# Substitutions in a nanobody against a bacterial carboxymuconolactone decarboxylase

Target sequence: MAIAGTQAARRKPMAENDELRDKALEVMVQLFGGGVKGEAMPARELAPEFFELASTFCFGGFWARPGLDLRSRSLCTVAQLAALGRSDELKIHLQGALNLGVSREELLEVLMQTSQYTGIPAAVAALNAAAEVLAPA

Starting nanobody, numbered sequentially like the target: QVQLVESGGGLVQPGGSLRLSCAASGFTLGEYDMYWVRQAPGKGPEWLSHMSAFFDTTKYTDSVKGRFTISRDNAKNTLYLQMNSLKPDDTAVYYCVALTPGKDKKDYWGQGTQVTVSS

Here is the predicted structure of the unmutated complex.
């Protein structure tokens, strides 16, 4: 049974009331709800406030903008991370794309297409990283 | 359906320690802003500690800073409050509270667990 809070309970006295943070959390639930944790990134444990700020800016400031939908932004992000060789971040965002309903087949197409301008070895590296996330059901 | 169940309360001597647990069901605990709140007899609710959704950043009110530690075990979907150096003034019912993310926020409260600090 939930106990309704007082007027004071609605003010969130310890958390900063921040529109940007609220937008970021809405995006993050869709991308990472029930999913990937920061435990695979030791830096999150070392500097949690940095990661909260960085994630707030990224997801609240850019992902939440209305001019492009989350699915399209996710595909762009996967392509960028693959092209930059950021394997740890790529795995996180591959799972995020799956959470948004992007199919594994679509993600493979995105990764293969990066070879056109990044070269075959970079695409192979991205596919190797992706194998850990896109394993067949 | 969100549900929070606190446990670990009891009677303890001044200077002692207790660890409270808050088992969450119906949601992933790490996706919500989580709080510990206590209500002592004859007083209003006191919001003691916060653990942020997704990030593990923590905040504490001055009355418990340095003595209490909030933590989260995502594998067990459980929030904890480690309470050290307990004082009689810490006697209260302790509640775990979850706030939904986003614009239409709702708060969910557990049933509370009694902590009594007495000689």
């Amino acid at each position: 049974m939930a106990i309704a809070g007082t007027q004071a309970a609605r003010r969130k006295p310890m958390a900063e009331n921040d529109e940007l943070r609220d937008k970021a959390l809405e995006v993050m639930v869709q991308l990472f709800g029930g999913g990937v944790k920061g435990e695979a990134m030791p830096a999150r444990e070392l500097a949690p406030e940095f990661f909260e700020l960085a994630s707030t800016f990224c997801f609240g400031g850019f992902w939440a903008r209305p001019g492009l939908d989350l699915r399209s932004r996710s595909l762009c992000t996967v392509a960028q991370l693959a092209a930059l060789g950021r394997s740890d971040e790529l795995k996180i965002h591959l799972q995020g794309a799956l959470n948004l309903g992007v199919s594994r087949e679509e993600l493979l197409e995105v990764l293969m297409q990066t070879s056109q301008y990044t070269g075959i070895p970079a695409a192979v590296a991205a596919l190797n990283a992706a194998a850990e996330v896109l394993a067949p059901a | 359906q969100v549900q929070l169940v606190e446990s670990g309360g009891g009677l303890v001597q001044p200077g002692g320690s207790l660890r409270l647990s808050c088992a969450a069901s119906g949601f992933t605990l790490g996706e919500y802003d989580m709080y510990w709140v206590r209500q002592a007899p004859g007083k209003g609710p006191e919001w003691l500690s916060h653990m942020s959704a997704f990030f593990d950043t923590t905040k504490y009110t001055d009355s418990v800073k340095g003595r209490f530690t909030i933590s989260r075990d995502n594998a067990k979907n459980t929030l904890y409050l480690q309470m050290n150096s307990l004082k009689p003034d810490d006697t209260a019912v302790y509640y775990c509270v979850a706030l939904t993310p986003g614009k239409d926020k709702k708060d969910y409260w557990g049933q509370g667990t009694q902590v009594t600090v007495s000689s």

All structures and changes in binding described here come from computation, not measurement.

## Trial 1: Asp56→Met

Asp56→Met, in CDR2, is predicted to be beneficial. The aspartate has no steady partner, whereas methionine lies against the target's Arg44 and Glu45, probably because its longer, nonpolar chain can reach and cover their aliphatic portions. Nearby, the binder's Ser52 gains a hydrogen bond to target Glu52, and its Thr57 trades packing for a hydrogen bond to the backbone of target Pro48. This design becomes the baseline.

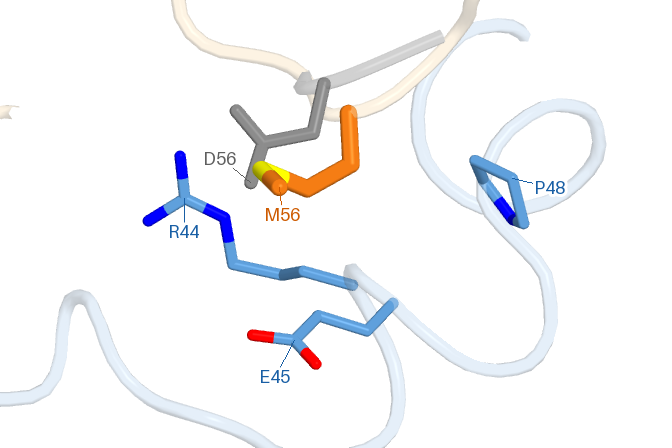
Asp56→Met beside Arg44, Glu45 and Pro48, with the old side chain gray, the new one orange and target residues blue. Here and below, any dashes link polar atoms that lie close in one sampled model; the text follows the consensus of the predictions, so the two can differ.

## Trial 2: Asp33→Glu

Asp33→Glu, in CDR1, is predicted to be neutral. Either acid forms a salt bridge with the target's Arg21, so this pairing appears to tolerate the extra length. The CDR2 hydrogen bonds gained in trial 1 disappear while other contacts form, and the baseline keeps Asp33.

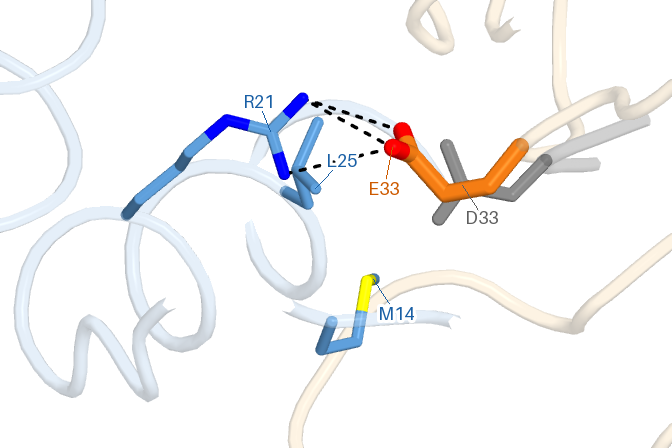
Asp33→Glu with target Met14, Arg21 and Leu25.

## Trial 3: Lys59→Arg + Lys103→Arg

With Lys59→Arg + Lys103→Arg, the nanobody is predicted to bind more tightly. In CDR2, Lys59 only grazes target Met14, and Arg59 has no steady contact in this model. In CDR3, Arg103 retains the backbone hydrogen bond to target Glu26, adds a salt bridge to it, and rests along Asp22 and Lys23, despite the latter's like charge. Arginine's broad guanidinium group plausibly suits this acidic patch, but the substitutions are not tested separately. Both enter the baseline.

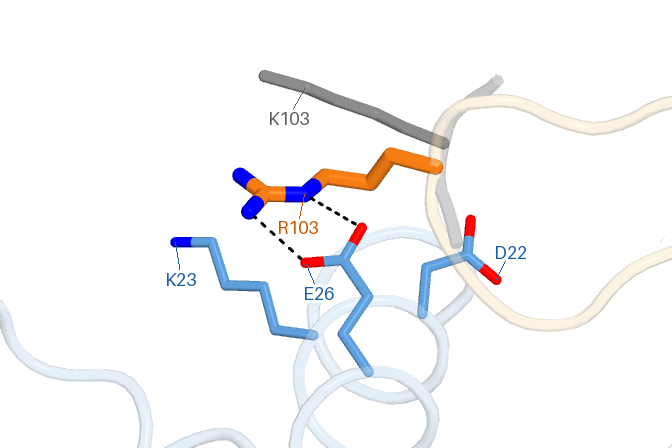
Lys103→Arg with target Asp22, Lys23 and Glu26.

## Trial 4: Ala53→Val

Ala53→Val is predicted to be strongly deleterious. This CDR2 alanine sits against the target's Leu25, and the valine variant yields no reliable model of the complex. A branched side chain may be too bulky here, and Ala53 stays.

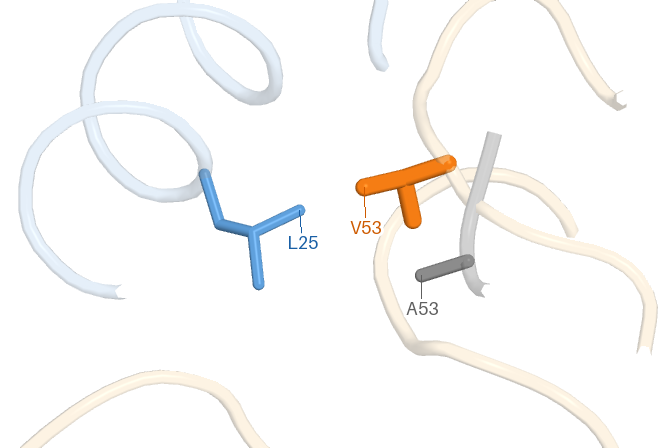
Ala53→Val next to target Leu25.

## Trial 5: Tyr35→Trp

Tyr35→Trp leaves predicted binding essentially unchanged. The CDR1 tyrosine only brushes target Met14 in the baseline, and the larger tryptophan finds no lasting partner. Little seems to be gained or lost, and the tyrosine is retained.

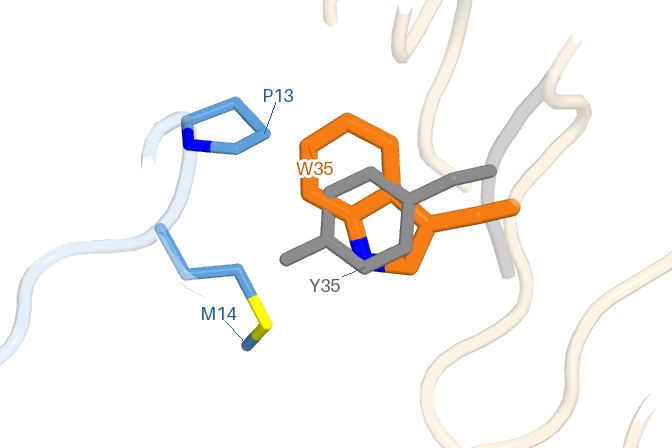
Tyr35→Trp near target Pro13 and Met14.

## Trial 6: Lys105→Gln

The Lys105→Gln variant is predicted to bind far more weakly. Lys105, in CDR3, forms a salt bridge with the target's Asp22, which uncharged glutamine cannot reproduce. The variant cannot be placed on the target with confidence, so the importance of that charge pair is an inference. The baseline keeps its lysine.

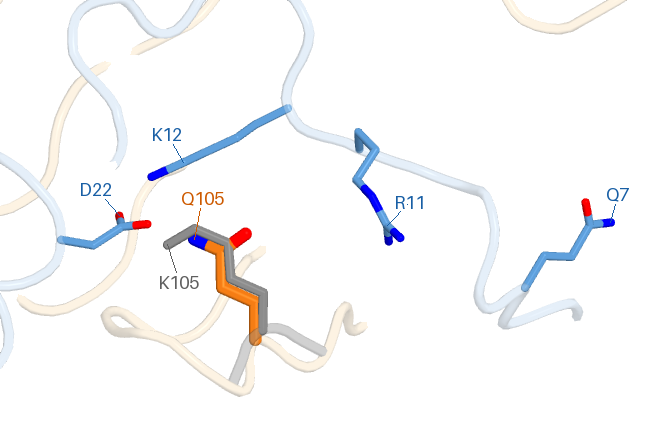
Lys105→Gln with target Gln7, Arg11, Lys12 and Asp22.

## Trial 7: Gly102→Lys

Gly102→Lys, also in CDR3, is predicted to be deleterious. Glycine lightly touches the target's Asp22, Leu25 and Glu26, while lysine only skims Glu26 and forms no salt bridge. The binder's framework Trp47 also loses contact with target Arg10, Arg11 and Lys12. The loop may need glycine's small size or flexibility, though the contacts do not establish this. Gly102 remains.

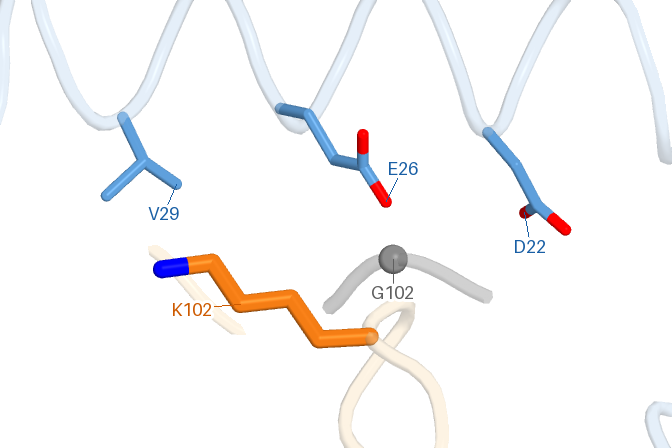
Gly102→Lys with target Asp22, Glu26 and Val29.

## Trial 8: Phe54→Ser

For Phe54→Ser, the prediction is much weaker binding. This CDR2 ring nestles against the target's Met28, Val29 and Phe32, while its backbone hydrogen-bonds to target Arg44. No dependable complex emerges with serine, which is probably too small and polar to cover this hydrophobic patch. The substitution is dropped.

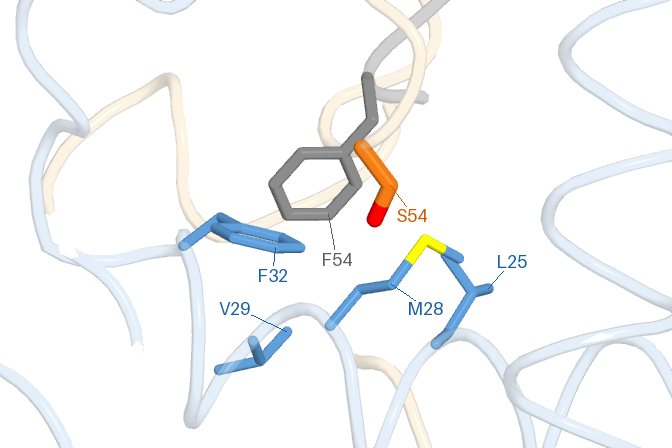
Phe54→Ser with target Leu25, Met28, Val29 and Phe32.

## Trial 9: Pro101→Phe + Arg103→Phe

Together, Pro101→Phe + Arg103→Phe are predicted to be highly deleterious. In the baseline CDR3, Pro101 contacts the target's Leu25 and Val29, and Arg103 pairs with its Glu26. The variant has no trustworthy bound arrangement. Losing proline's rigidity, losing arginine's charge or crowding by the new rings could each be responsible, and neither substitution is kept.

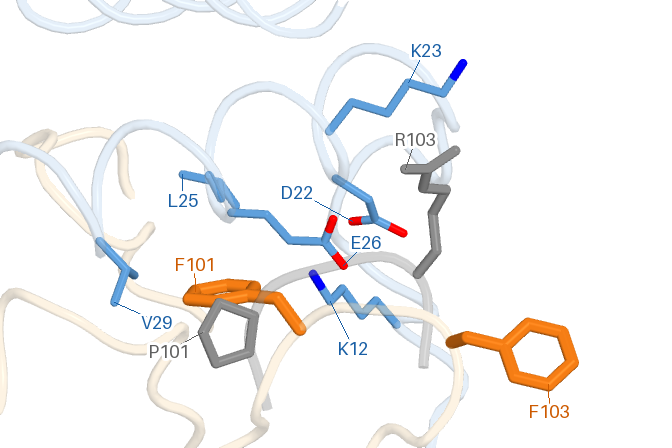
Pro101→Phe + Arg103→Phe with target Lys12, Asp22, Lys23, Leu25, Glu26 and Val29.

## Trial 10: Phe54→Ile + Asp107→Tyr

A design carrying Phe54→Ile + Asp107→Tyr is predicted to bind far more weakly. Its position on the target is uncertain. Isoleucine is hydrophobic but may not reproduce the flat ring's fit against target Met28, Val29 and Phe32. Asp107, in CDR3, only skirts the target's N-terminal segment, yet a bulky tyrosine there could also contribute. The baseline is unchanged.

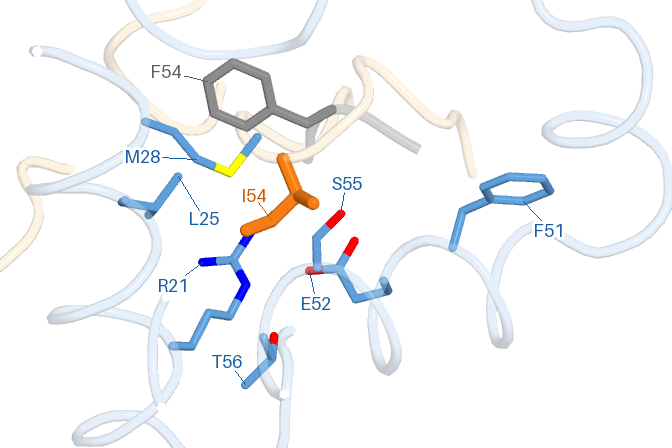
Phe54→Ile with target Arg21, Leu25, Met28, Phe51, Glu52, Ser55 and Thr56.

## Trial 11: Ser52→Gln + Asp107→Gln

Ser52→Gln + Asp107→Gln is predicted to be strongly deleterious. In CDR2, Gln52 preserves serine's hydrogen bond to target Glu52 and adds one to Arg21, while Gln107 bonds to the backbone of target Arg10. However, the binder's Thr57 loses its hydrogen bond to target Pro48, and its Lys105 comes near the like-charged target Arg21. These shifts do not clearly explain so large a loss, but additional hydrogen bonds evidently need not improve a design. Both substitutions are discarded.

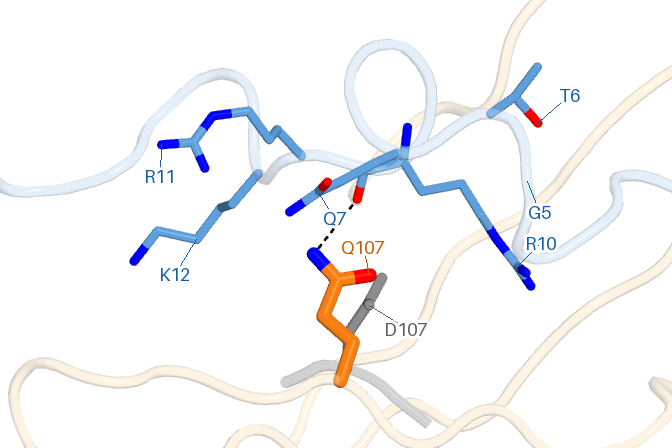
Asp107→Gln with target Gly5, Thr6, Gln7, Arg10, Arg11 and Lys12.

## Trial 12: Thr57→Lys + Thr100→Ile

Much weaker binding is predicted for Thr57→Lys + Thr100→Ile. Thr57, in CDR2, hydrogen-bonds to the target's Glu52 and Pro48 backbone, whereas lysine lies along Glu49 and forms a salt bridge with Glu52. The binder's Ser52 also loses its bond to target Glu52, and its Phe54 loses contact with target Phe32. Neither residue at CDR3 position 100 engages the target steadily. A disturbed CDR2 fit may outweigh the new salt bridge, although an indirect effect of Ile100 cannot be excluded. Both threonines stay.

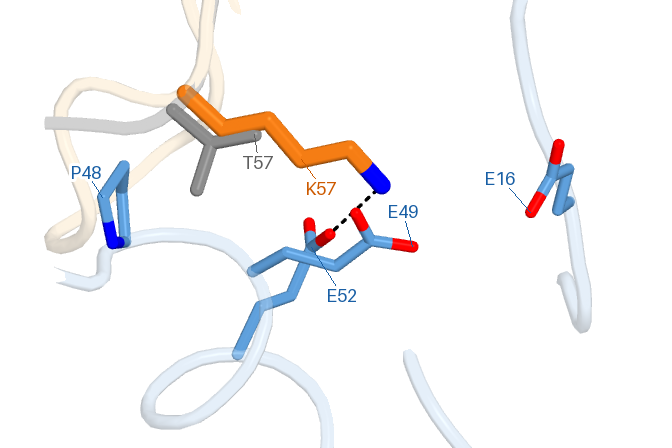
Thr57→Lys with target Glu16, Pro48, Glu49 and Glu52.

## Trial 13: Phe54→Arg + Tyr108→Arg

Phe54→Arg + Tyr108→Arg is predicted to be highly deleterious. No convincing complex is obtained. Tyr108, in CDR3, has no steady target contact, so the likelier cause is the charge placed at position 54, facing the target's hydrophobic patch, though the pair leaves this unresolved. Neither is carried forward.

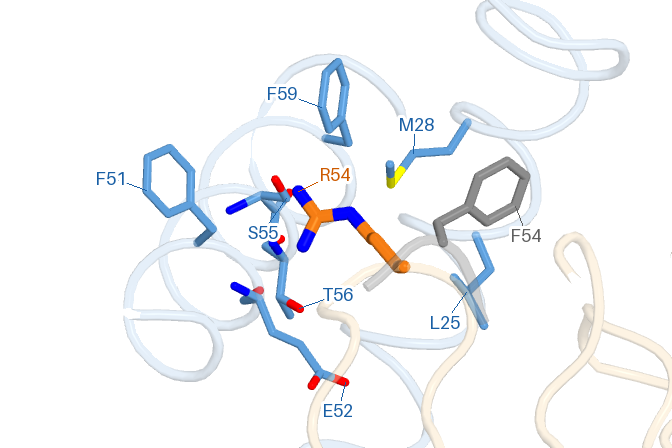
Phe54→Arg, with the variant laid onto the earlier design's pose, beside target Leu25, Met28, Phe51, Glu52, Ser55, Thr56 and Phe59.

## Trial 14: Phe54→Lys

With Phe54→Lys alone, the nanobody is predicted to bind far more weakly. The ring's contacts with target Met28, Val29 and Phe32 give way to an unresolved binding mode. Together with the serine result, this suggests that the patch needs a large nonpolar partner, and Phe54 is retained.

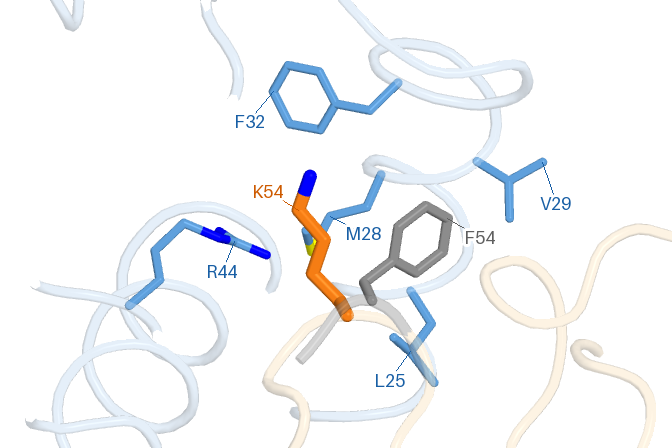
Phe54→Lys, with the variant laid onto the earlier design's pose, beside target Leu25, Met28, Val29, Phe32 and Arg44.

## Trial 15: Thr28→Tyr

Thr28→Tyr, in CDR1, is predicted to be beneficial. Threonine has no steady partner, but tyrosine lies over the target's Gly34 and Gly35, and the binder's Phe54 gains contact with target Gly33. Glycines leave their backbone exposed, which probably offers a good surface for a flat ring. Tyr28 joins the baseline.

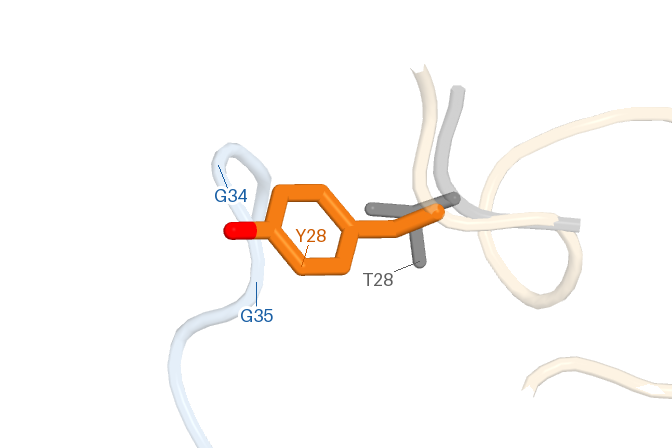
Thr28→Tyr with target Gly34 and Gly35.

## Trial 16: Ser52→Gly

The predicted effect of Ser52→Gly is neutral. Glycine gives up the hydrogen bond to target Glu52 and only grazes Arg21. The binder's Thr57 exchanges its hydrogen bond to target Pro48 for packing against Pro48 and Glu52, and Arg103 loses a salt bridge to target Glu19. The serine's bond thus appears dispensable, but the baseline keeps Ser52.

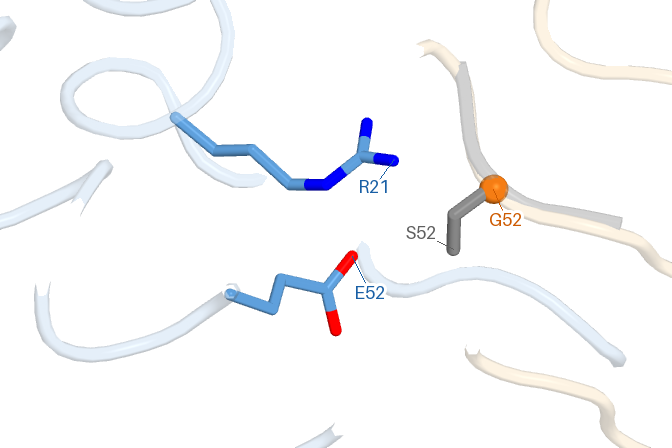
Ser52→Gly with target Arg21 and Glu52.

## What the target wants from a binder

The best design carries Thr28→Tyr + Asp56→Met + Lys59→Arg + Lys103→Arg. It has a confidently modelled interface and is predicted to bind far more tightly than the starting nanobody.

Final sequence: QVQLVESGGGLVQPGGSLRLSCAASGFYLGEYDMYWVRQAPGKGPEWLSHMSAFFMTTRYTDSVKGRFTISRDNAKNTLYLQMNSLKPDDTAVYYCVALTPGRDKKDYWGQGTQVTVSS

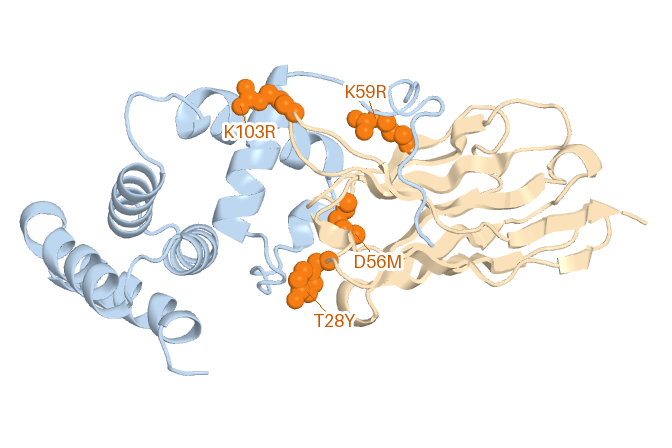
The final complex, with the target pale blue, the binder pale orange and side chains that differ from the start as orange spheres.

The predictions favor a hydrophobic center, with the binder's Phe54 against target Met28, Val29 and Phe32, and a small Ala53 beside it. Phe55 and Pro101 also cover this region in the model, although neither is tested alone. At the edges, they favor larger uncharged side chains that reach unused surface: Tyr28 over the target's glycine loop and Met56 against its Glu45.

Around this center, the predictions favor complementary charges. The binder's Lys105 pairs with target Asp22, its Arg103 with target Glu19 and Glu26, and either acid at position 33 with target Arg21. The binder's Thr57 supplies hydrogen bonds to target Pro48 and Glu52, while positions 35 and 52 tolerate tryptophan and glycine, respectively.

The changes to avoid, on these predictions, are polar or charged replacements for Phe54, added bulk at positions 53 and 102, and loss of the charge at position 105. A new hydrogen bond or salt bridge is no assurance of improvement when the surrounding contacts shift with it.